The starting design is a 122-residue nanobody that rests all three of its CDR loops against its target, a SnoaL-like domain-containing protein from Nocardiaceae.

Target: MSEITHADVVYGVQTAIAMYTQALDTGRTDDIVATFGAEATSEIDGVGTFQGHDALQEVYAGMVPTAPQRHLVGNIVITSWTAGEAAATSDLVFLLRGENGWAVQLLGRYEDVLVRDGDAWLFRSRKLSLTM

Starting binder: QVQLVESGGGSVQPGGSLRLSCVVSGYTSSFLNKGWFRQVPGKGLEWVSGIYPGIDDAYYADSVKGRFTISQDNAKNTVYLQMNSLKPEDTAMYYCAASLGSNIRSPVAAYWGKGTQVTVSS

Backbone model:
């Protein structure tokens, strides 16, 4: 195994974020939960904090889309990293499609901590804060 | 943080009408989906109606279509349920709920009010 570089960490973090968001927008609950470590937390502003795969499965199963939706995540910044752990921030634009087209429903910011597990990076914590 | 306060419940005869109100307050209240659930004693929660913020698309359970109308006043952070042609089967505790995302039918990951009783009887 070669030494882990900053570029490797950036790629791994971005992959985890993309896998989470695409799974969420397509209702693939098992795939969402799989982006988290076994004891990881998801803190969702306005909803609550959920820890461990059983709690995450329950809450994300309740978020299976019933209308067309899209999370767009960008401005991803690695704020600290080691070969085994990384912290990142990013911005969220959430869109919902109604009868009159797509509209921004909310904006937010993620604060994430991820841990390397083999070739994958998994969330240890993911915090969504909504932007007024 | 998010608080929901229902009002407007009461007793009516079959065929009557009631209007429920729910004031949703808190930092994120304007971004939340709003809706109504009901529970008959001894039965599970039944989704009744929901409305998305910003786009105002409204949805109804089959059992209430044509009789109930959900609406919202975003300036007052209030969601309403106009209930017409009420039947004894509509007797239940009615709960206001608020949630994120596109799934307005799920009771999971939602804030809840304390409920308001609706009784339809002769």
């Amino acid at each position: 195994m070669s030494e882990i570089t900053h570029a490797d960490v950036v790629y791994g973090v971005q992959t985890a974020i993309a896998m989470y968001t695409q799974a969420l927008d397509t209702g693939r609950t098992d795939d969402i939960v799989a982006t988290f470590g076994a004891e990881a937390t998801s803190e969702i502003d306005g909803v609550g904090t959920f820890q461990g795969h059983d709690a995450l499965q329950e809450v994300y199963a309740g978020m299976v889309p019933t209308a067309p939706q899209r999370h767009l995540v960008g401005n991803i910044v690695i704020t600290s990293w080691t070969a085994g752990e990384a912290a990142a921030t990013s911005d969220l634009v959430f869109l919902l499609r109604g009868e009159n087209g797509w509209a921004v429903q909310l904006l937010g910011r993620y604060e994430d901590v991820l841990v390397r597990d083999g070739d994958a990076w998994l969330f240890r914590s993911r915090k969504l804060s909504l932007t007024m | 943080q998010v608080q929901l306060v229902e009002s407007g419940g009461g007793s009516v005869q079959p065929g009557g009408s009631l209007r429920l109100s729910c004031v949703v307050s808190g930092y994120t209240s304007s971004f939340l989906n709003k809706g109504w659930f009901r529970q008959v004693p001894g039965k599970g929660l039944e989704w009744v109606s929901g409305i998305y913020p910003g786009i105002d698309d409204a949805y109804y359970a089959d059992s209430v279509k044509g009789r109930f109308t959900i609406s919202q006043d975003n300036a007052k952070n209030t969601v309403y349920l106009q209930m017409n042609s009420l039947k004894p089967e509509d007797t239940a505790m009615y709960y206001c709920a608020a949630s994120l995302g596109s799934n307005i039918r799920s009771p999971v990951a939602a804030y809840w009010g304390k409920g308001t009783q609706v009784t339809v009887s002769s």

Numbering runs sequentially along each chain, not by an antibody scheme. CDR1 lies against target L130 and M132, CDR2 reaches target T66, L96, E99 and Q105, and CDR3 follows target G62 to Q69, often hydrogen-bonding to the backbone. Every structure and binding effect here is computed, not measured. Each mutant is built on the best design so far, called the reference.

## Positions 54 and 57

Binder G54 has no steady contact, while D57 hydrogen-bonds to the backbone of target E99. Does G54->S + D57->E give the target a stronger partner?

Yes, a stronger one is predicted, and it becomes the reference. Binder S54 and the F31 backbone gain hydrogen bonds to target Q105, while E57 keeps both the backbone bond and the like-charge proximity to target E99. The new bonds may explain the gain, though neither change is isolated.

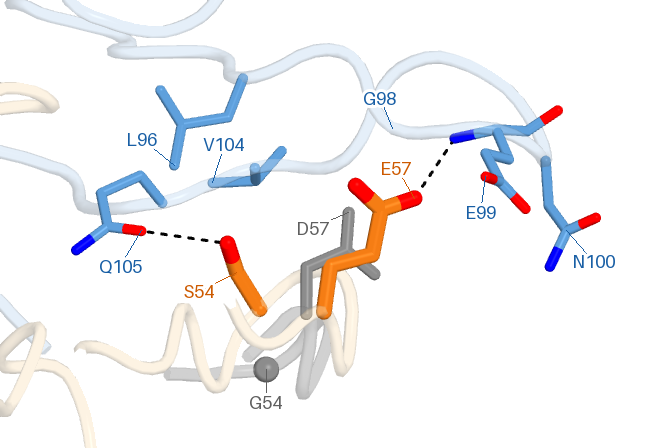
G54->S + D57->E, old side chains gray and new ones orange, with target L96, G98, E99 and Q105 in blue. Dashes in these pictures mark polar contacts in a single prediction; some don't hold up in repeat predictions, and the text doesn't count them.

## Positions 28 and 52

Binder T28 touches target L130, and Y52 hydrogen-bonds to target T66 while leaning on A67 and L96. What does T28->L + Y52->R do to the complex?

It greatly weakens predicted binding, leaving no reliable pose. A flexible, charged arginine may be a poor substitute for a ring beside target L96.

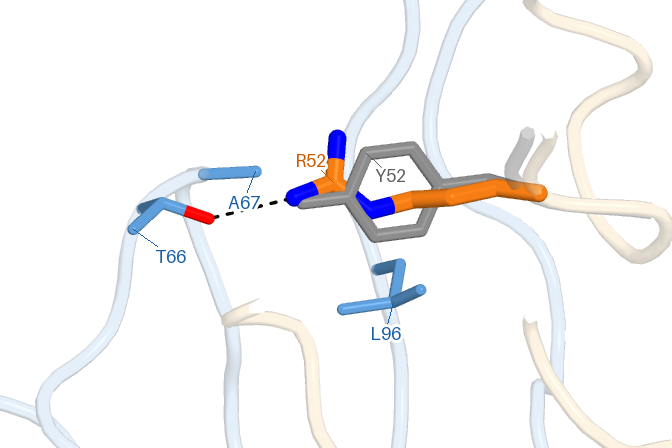
Y52->R beside target T66, A67 and L96.

## Position 53

Binder P53 makes no lasting contact in the reference. Does P53->T improve affinity?

Yes, predicted affinity improves, and the change is kept. T53 has no steady contact either, but binder Y27 gains a hydrogen bond to the target's L130 backbone as S54 loses its bond to target Q105. Removing proline's constraint may let the loops settle differently.

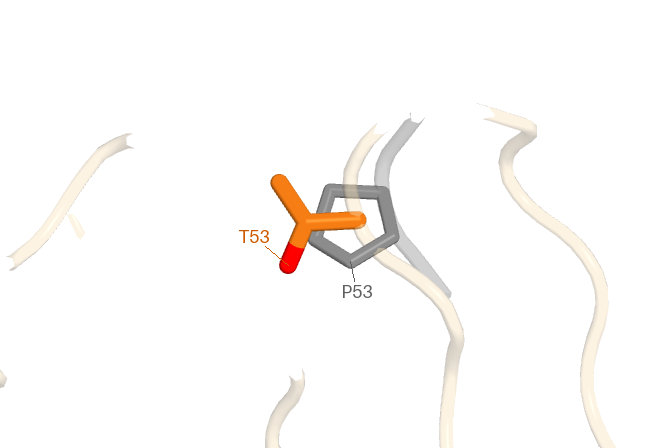
P53->T, with no target residue near enough to draw.

## Positions 103 and 105

Binder N103 nestles against target G62, M63, V64 and T66, hydrogen-bonding to the V64 backbone; binder R105 has no steady partner. Is binding gained or reduced with N103->H + R105->H?

Predicted binding is reduced. H103 touches only target M63, and H105 meets target T66. Binder S54 regains its bond, but S106 fits less closely against target G62, suggesting a looser CDR3.

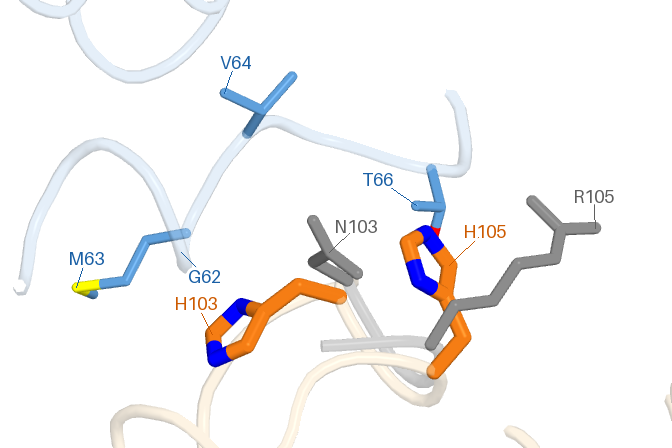
N103->H + R105->H beside target G62, M63, V64 and T66.

## Positions 52 and 109

Binder Y52 meets target T66, A67 and L96, and binder A109 sits against target M63. Is Y52->I + A109->L predicted to strengthen or weaken binding?

To weaken it greatly, with no trustworthy placement. Losing the ring or crowding target M63 could each be responsible.

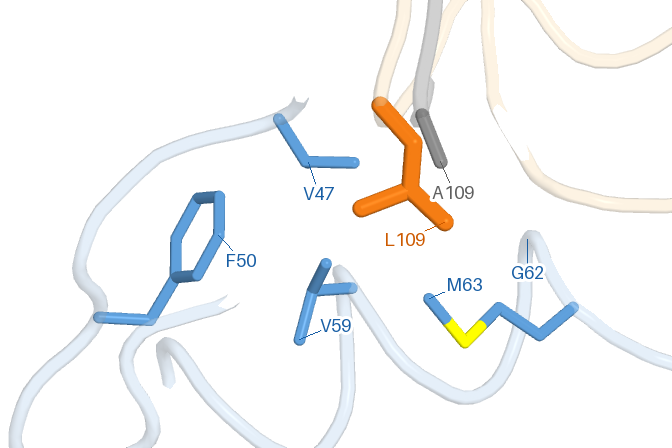
A109->L among target V47, F50, V59, G62 and M63.

## Positions 33 and 111

Binder N33 grazes target L96 and Q105, while Y111 covers target G46 and bonds to the V47 backbone. Does N33->H + Y111->S make a stronger partner?

No, a weaker one is predicted. H33 only brushes target Q105, and S111 bonds to the target's G46 backbone. Serine keeps a hydroxyl but probably cannot replace the ring's broad surface.

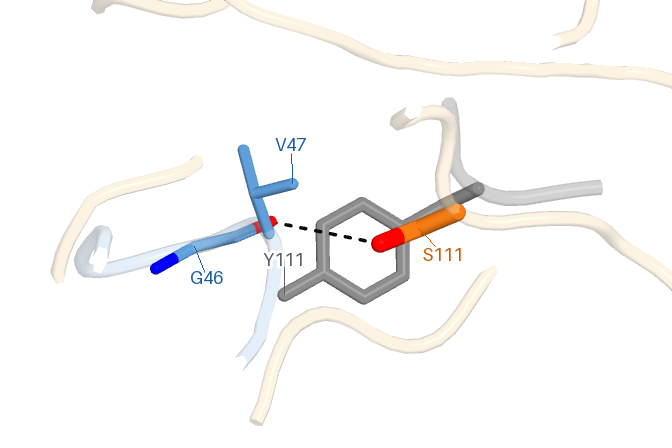
Y111->S beside target G46 and V47.

## Positions 102 and 106

Binder S102 hydrogen-bonds with target T66, A67 and Q69, and S106 with the target's G62 backbone. How does S102->D + S106->T affect the complex?

The modelled complex is much weaker, and its arrangement uncertain. Aspartate's side chain adds charge and cannot donate hydrogen bonds as serine's does, which may disrupt this network.

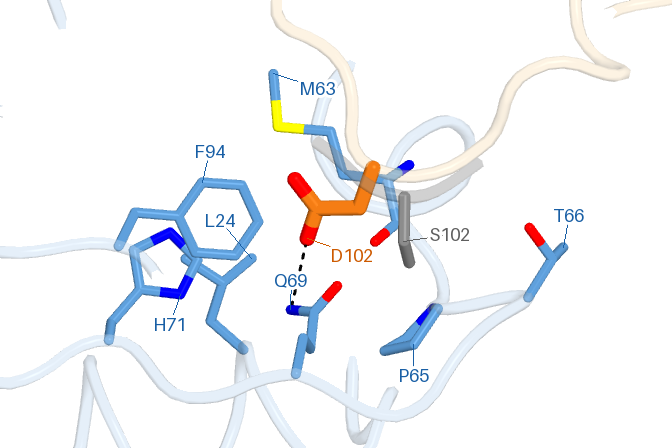
S102->D near target M63, T66, Q69, H71 and F94.

## Position 103

Binder N103 lies along target G62 to V64 and T66. Does N103->V improve affinity?

No, predicted affinity drops sharply, and no dependable pose emerges. Branched, nonpolar valine probably fits poorly against this stretch of exposed backbone.

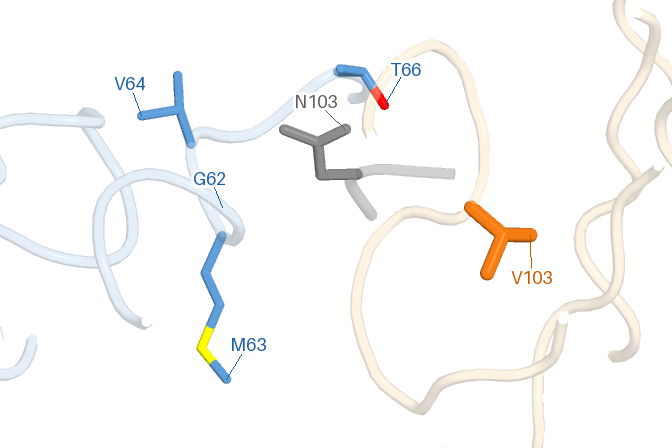
N103->V, laid onto the reference's pose, beside target G62, M63, V64 and T66.

## Positions 103 and 106

Binder N103 and S106 bond to the target backbone at V64 and G62, respectively. Is binding gained or reduced with N103->H + S106->T?

Computed binding is greatly reduced. T106 keeps its bond and binder S54 regains one, but H103 meets only target G62 and M63, and binder A109 leaves M63. Together, the larger side chains may displace CDR3.

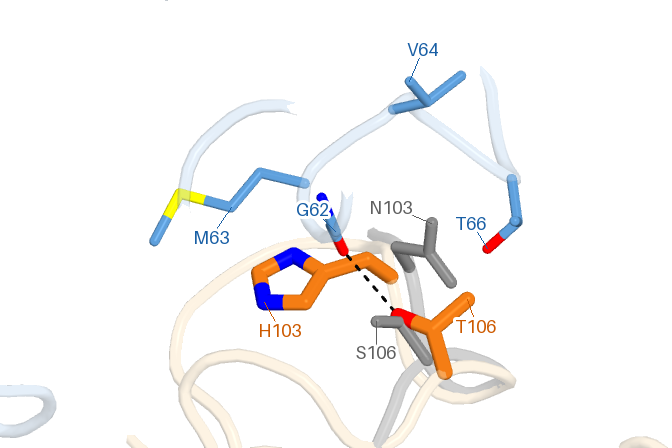
N103->H + S106->T beside target G62, M63, V64 and T66.

## Serine at 103

Binder N103 combines its bond to target V64 with contact across G62, M63 and T66. Is N103->S expected to strengthen or weaken binding?

To weaken it greatly. S103 keeps that bond but otherwise touches only target M63, while binder Y27 loses its bond to target L130 and A109 leaves target M63. The V64 bond alone seems insufficient; side-chain size probably matters too.

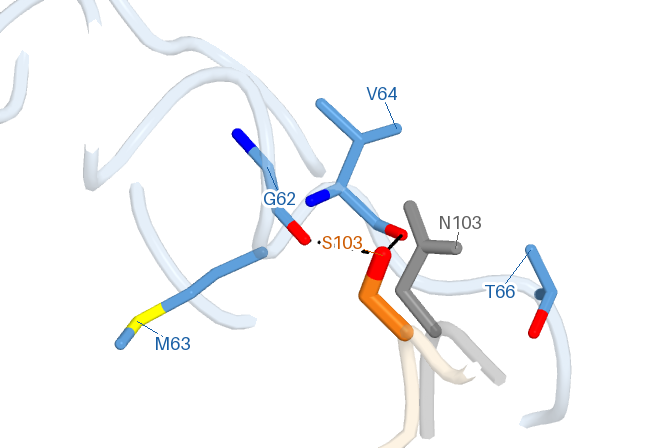
N103->S beside target G62, M63, V64 and T66.

## Positions 33 and 55

Binder N33 skims target L96 and Q105, and I55 lightly meets target L96 to G98 and A103. Does N33->H + I55->R give a stronger partner?

No, a far weaker one is predicted, without a credible pose. Such light original contacts do not explain the loss.

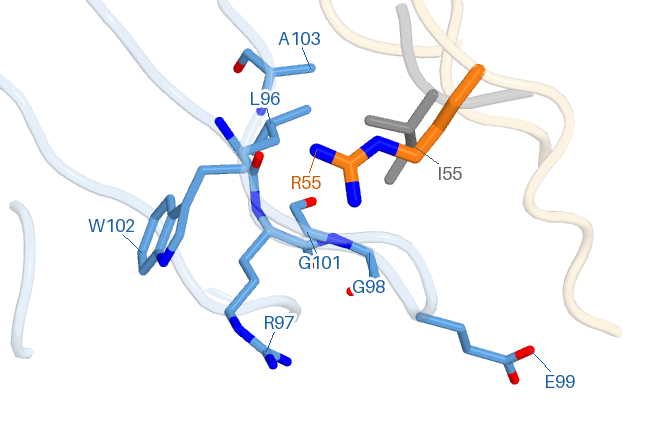
I55->R, laid onto the reference's pose, near target L96, R97, G98 and E99.

## Positions 102 and 103

Binder S102 and N103 together grip the target between G62 and Q69. What does S102->N + N103->I do to the complex?

It weakens the modelled complex severely, leaving the binder's position unresolved. Isoleucine may share valine's poor fit, and asparagine may crowd serine's site.

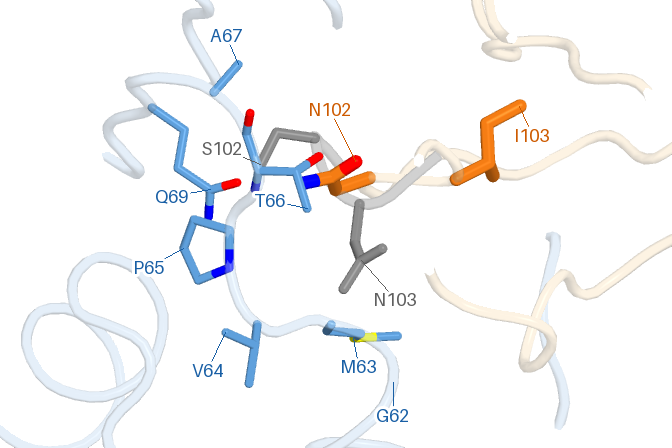
S102->N + N103->I, laid onto the reference's pose, along target G62 to A67 and Q69.

## Positions 57 and 100

Binder E57 meets target G98 and E99, and L100 touches target V47. Does E57->Y + L100->Q improve affinity?

No, predicted affinity falls steeply, with no convincing pose. Any relief of charge repulsion may be outweighed by putting polar glutamine in hydrophobic surroundings.

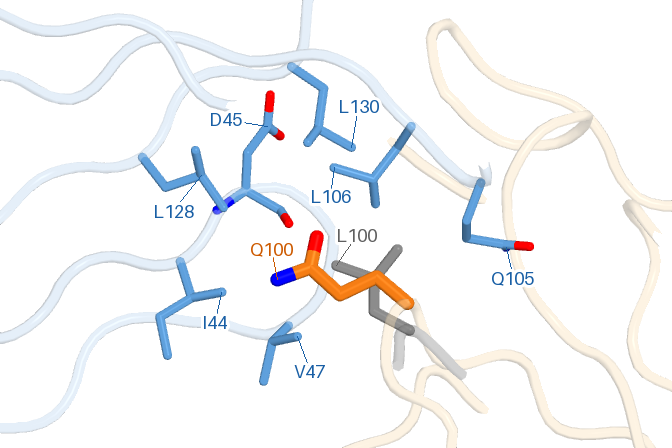
L100->Q among target I44, V47, L106, L128 and L130.

## Positions 99 and 103

Binder S99 has no steady contact, while N103 still bonds to target V64. Is binding gained or reduced with S99->I + N103->H?

A large gain is predicted, and this mutant becomes the reference. I99 makes no steady contact, and H103 rests on target G62 and M63. Binder Y27 and L32 settle against target L130, and Y52 gains a bond to the target's T66 backbone. Binder Y27's hydrogen bond goes, as do the contacts of T28 with target L130 and F31 with target M132.

Because H103 fares poorly with other partners, I99 may reshape the loops to suit it, though I99 is never tested alone.

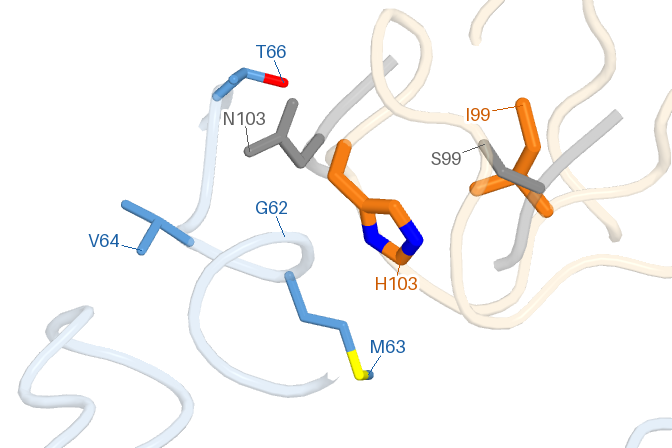
S99->I + N103->H with target G62, M63, V64 and T66.

## Positions 54 and 103

Binder S54 bonds to target Q105, and H103 touches target G62 and M63. Is S54->G + H103->N predicted to strengthen or weaken binding?

To weaken it greatly. N103 bonds to the target's G62 and V64 backbone, but binder positions 54 and 33 lose their bonds to target Q105, and Y52 loses its bond to the target's T66 backbone. Those losses may outweigh what asparagine recovers.

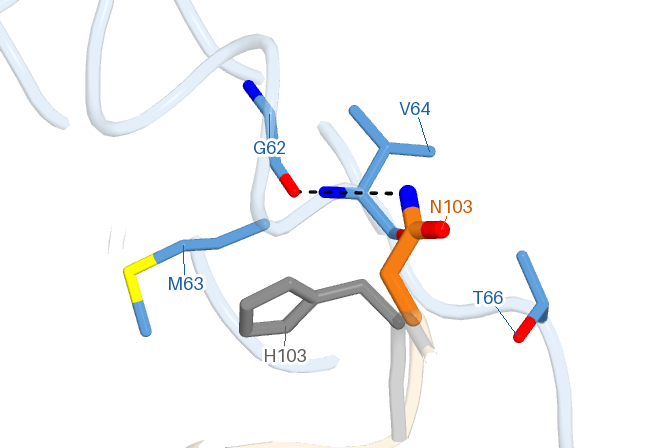
H103->N beside target G62, M63, V64 and T66.

## Positions 27 and 52

Binder Y27 lies on target L130 and M132, while Y52 engages target T66, A67 and L96. Does Y27->L + Y52->H make a stronger partner?

No, a roughly equivalent one is predicted, so the reference stays. L27 preserves the hydrophobic contacts, H52 retains only target L96, and binder S102 eases off target A67. A ring at 52 may matter more than tyrosine's hydrogen bonds.

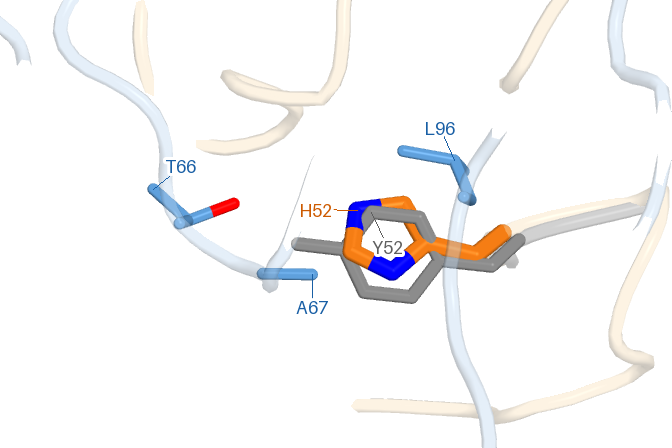
Y52->H beside target T66, A67 and L96.

## What the predictions favor

The best design carries P53->T + G54->S + D57->E + S99->I + N103->H. Its predicted binding is far stronger than the starting design's, and its interface is confidently modelled.

Final binder: QVQLVESGGGSVQPGGSLRLSCVVSGYTSSFLNKGWFRQVPGKGLEWVSGIYTSIDEAYYADSVKGRFTISQDNAKNTVYLQMNSLKPEDTAMYYCAAILGSHIRSPVAAYWGKGTQVTVSS

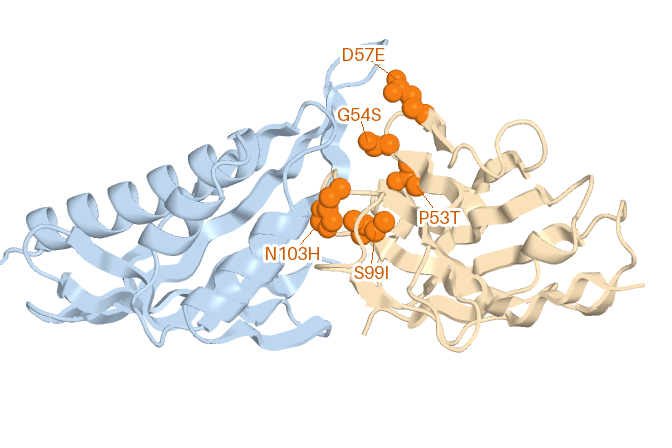
The final complex, target pale blue and binder pale orange, with side chains that differ from the start as orange spheres.

The predictions favor small hydrogen-bonding side chains at binder 33, 53 and 54 around target Q105, and serines at binder 102 and 106 along target G62 to Q69. Hydrophobic surface from binder 27, 32, 100 and 111 covers the target's I44, V47, L130 and M132 patch. A ring at binder 52 appears to suit target L96, while binder A109 and H103 meet target M63, with histidine favored only alongside binder I99.

They disfavor proline at binder 53 and, at least before I99 is present, valine or serine at 103. Less certainly, because these changes come in pairs, they disfavor histidine at 33, arginine at 52 or 55, a polar residue at 100, larger side chains at 102, 106 or 109, and losing the ring at 111.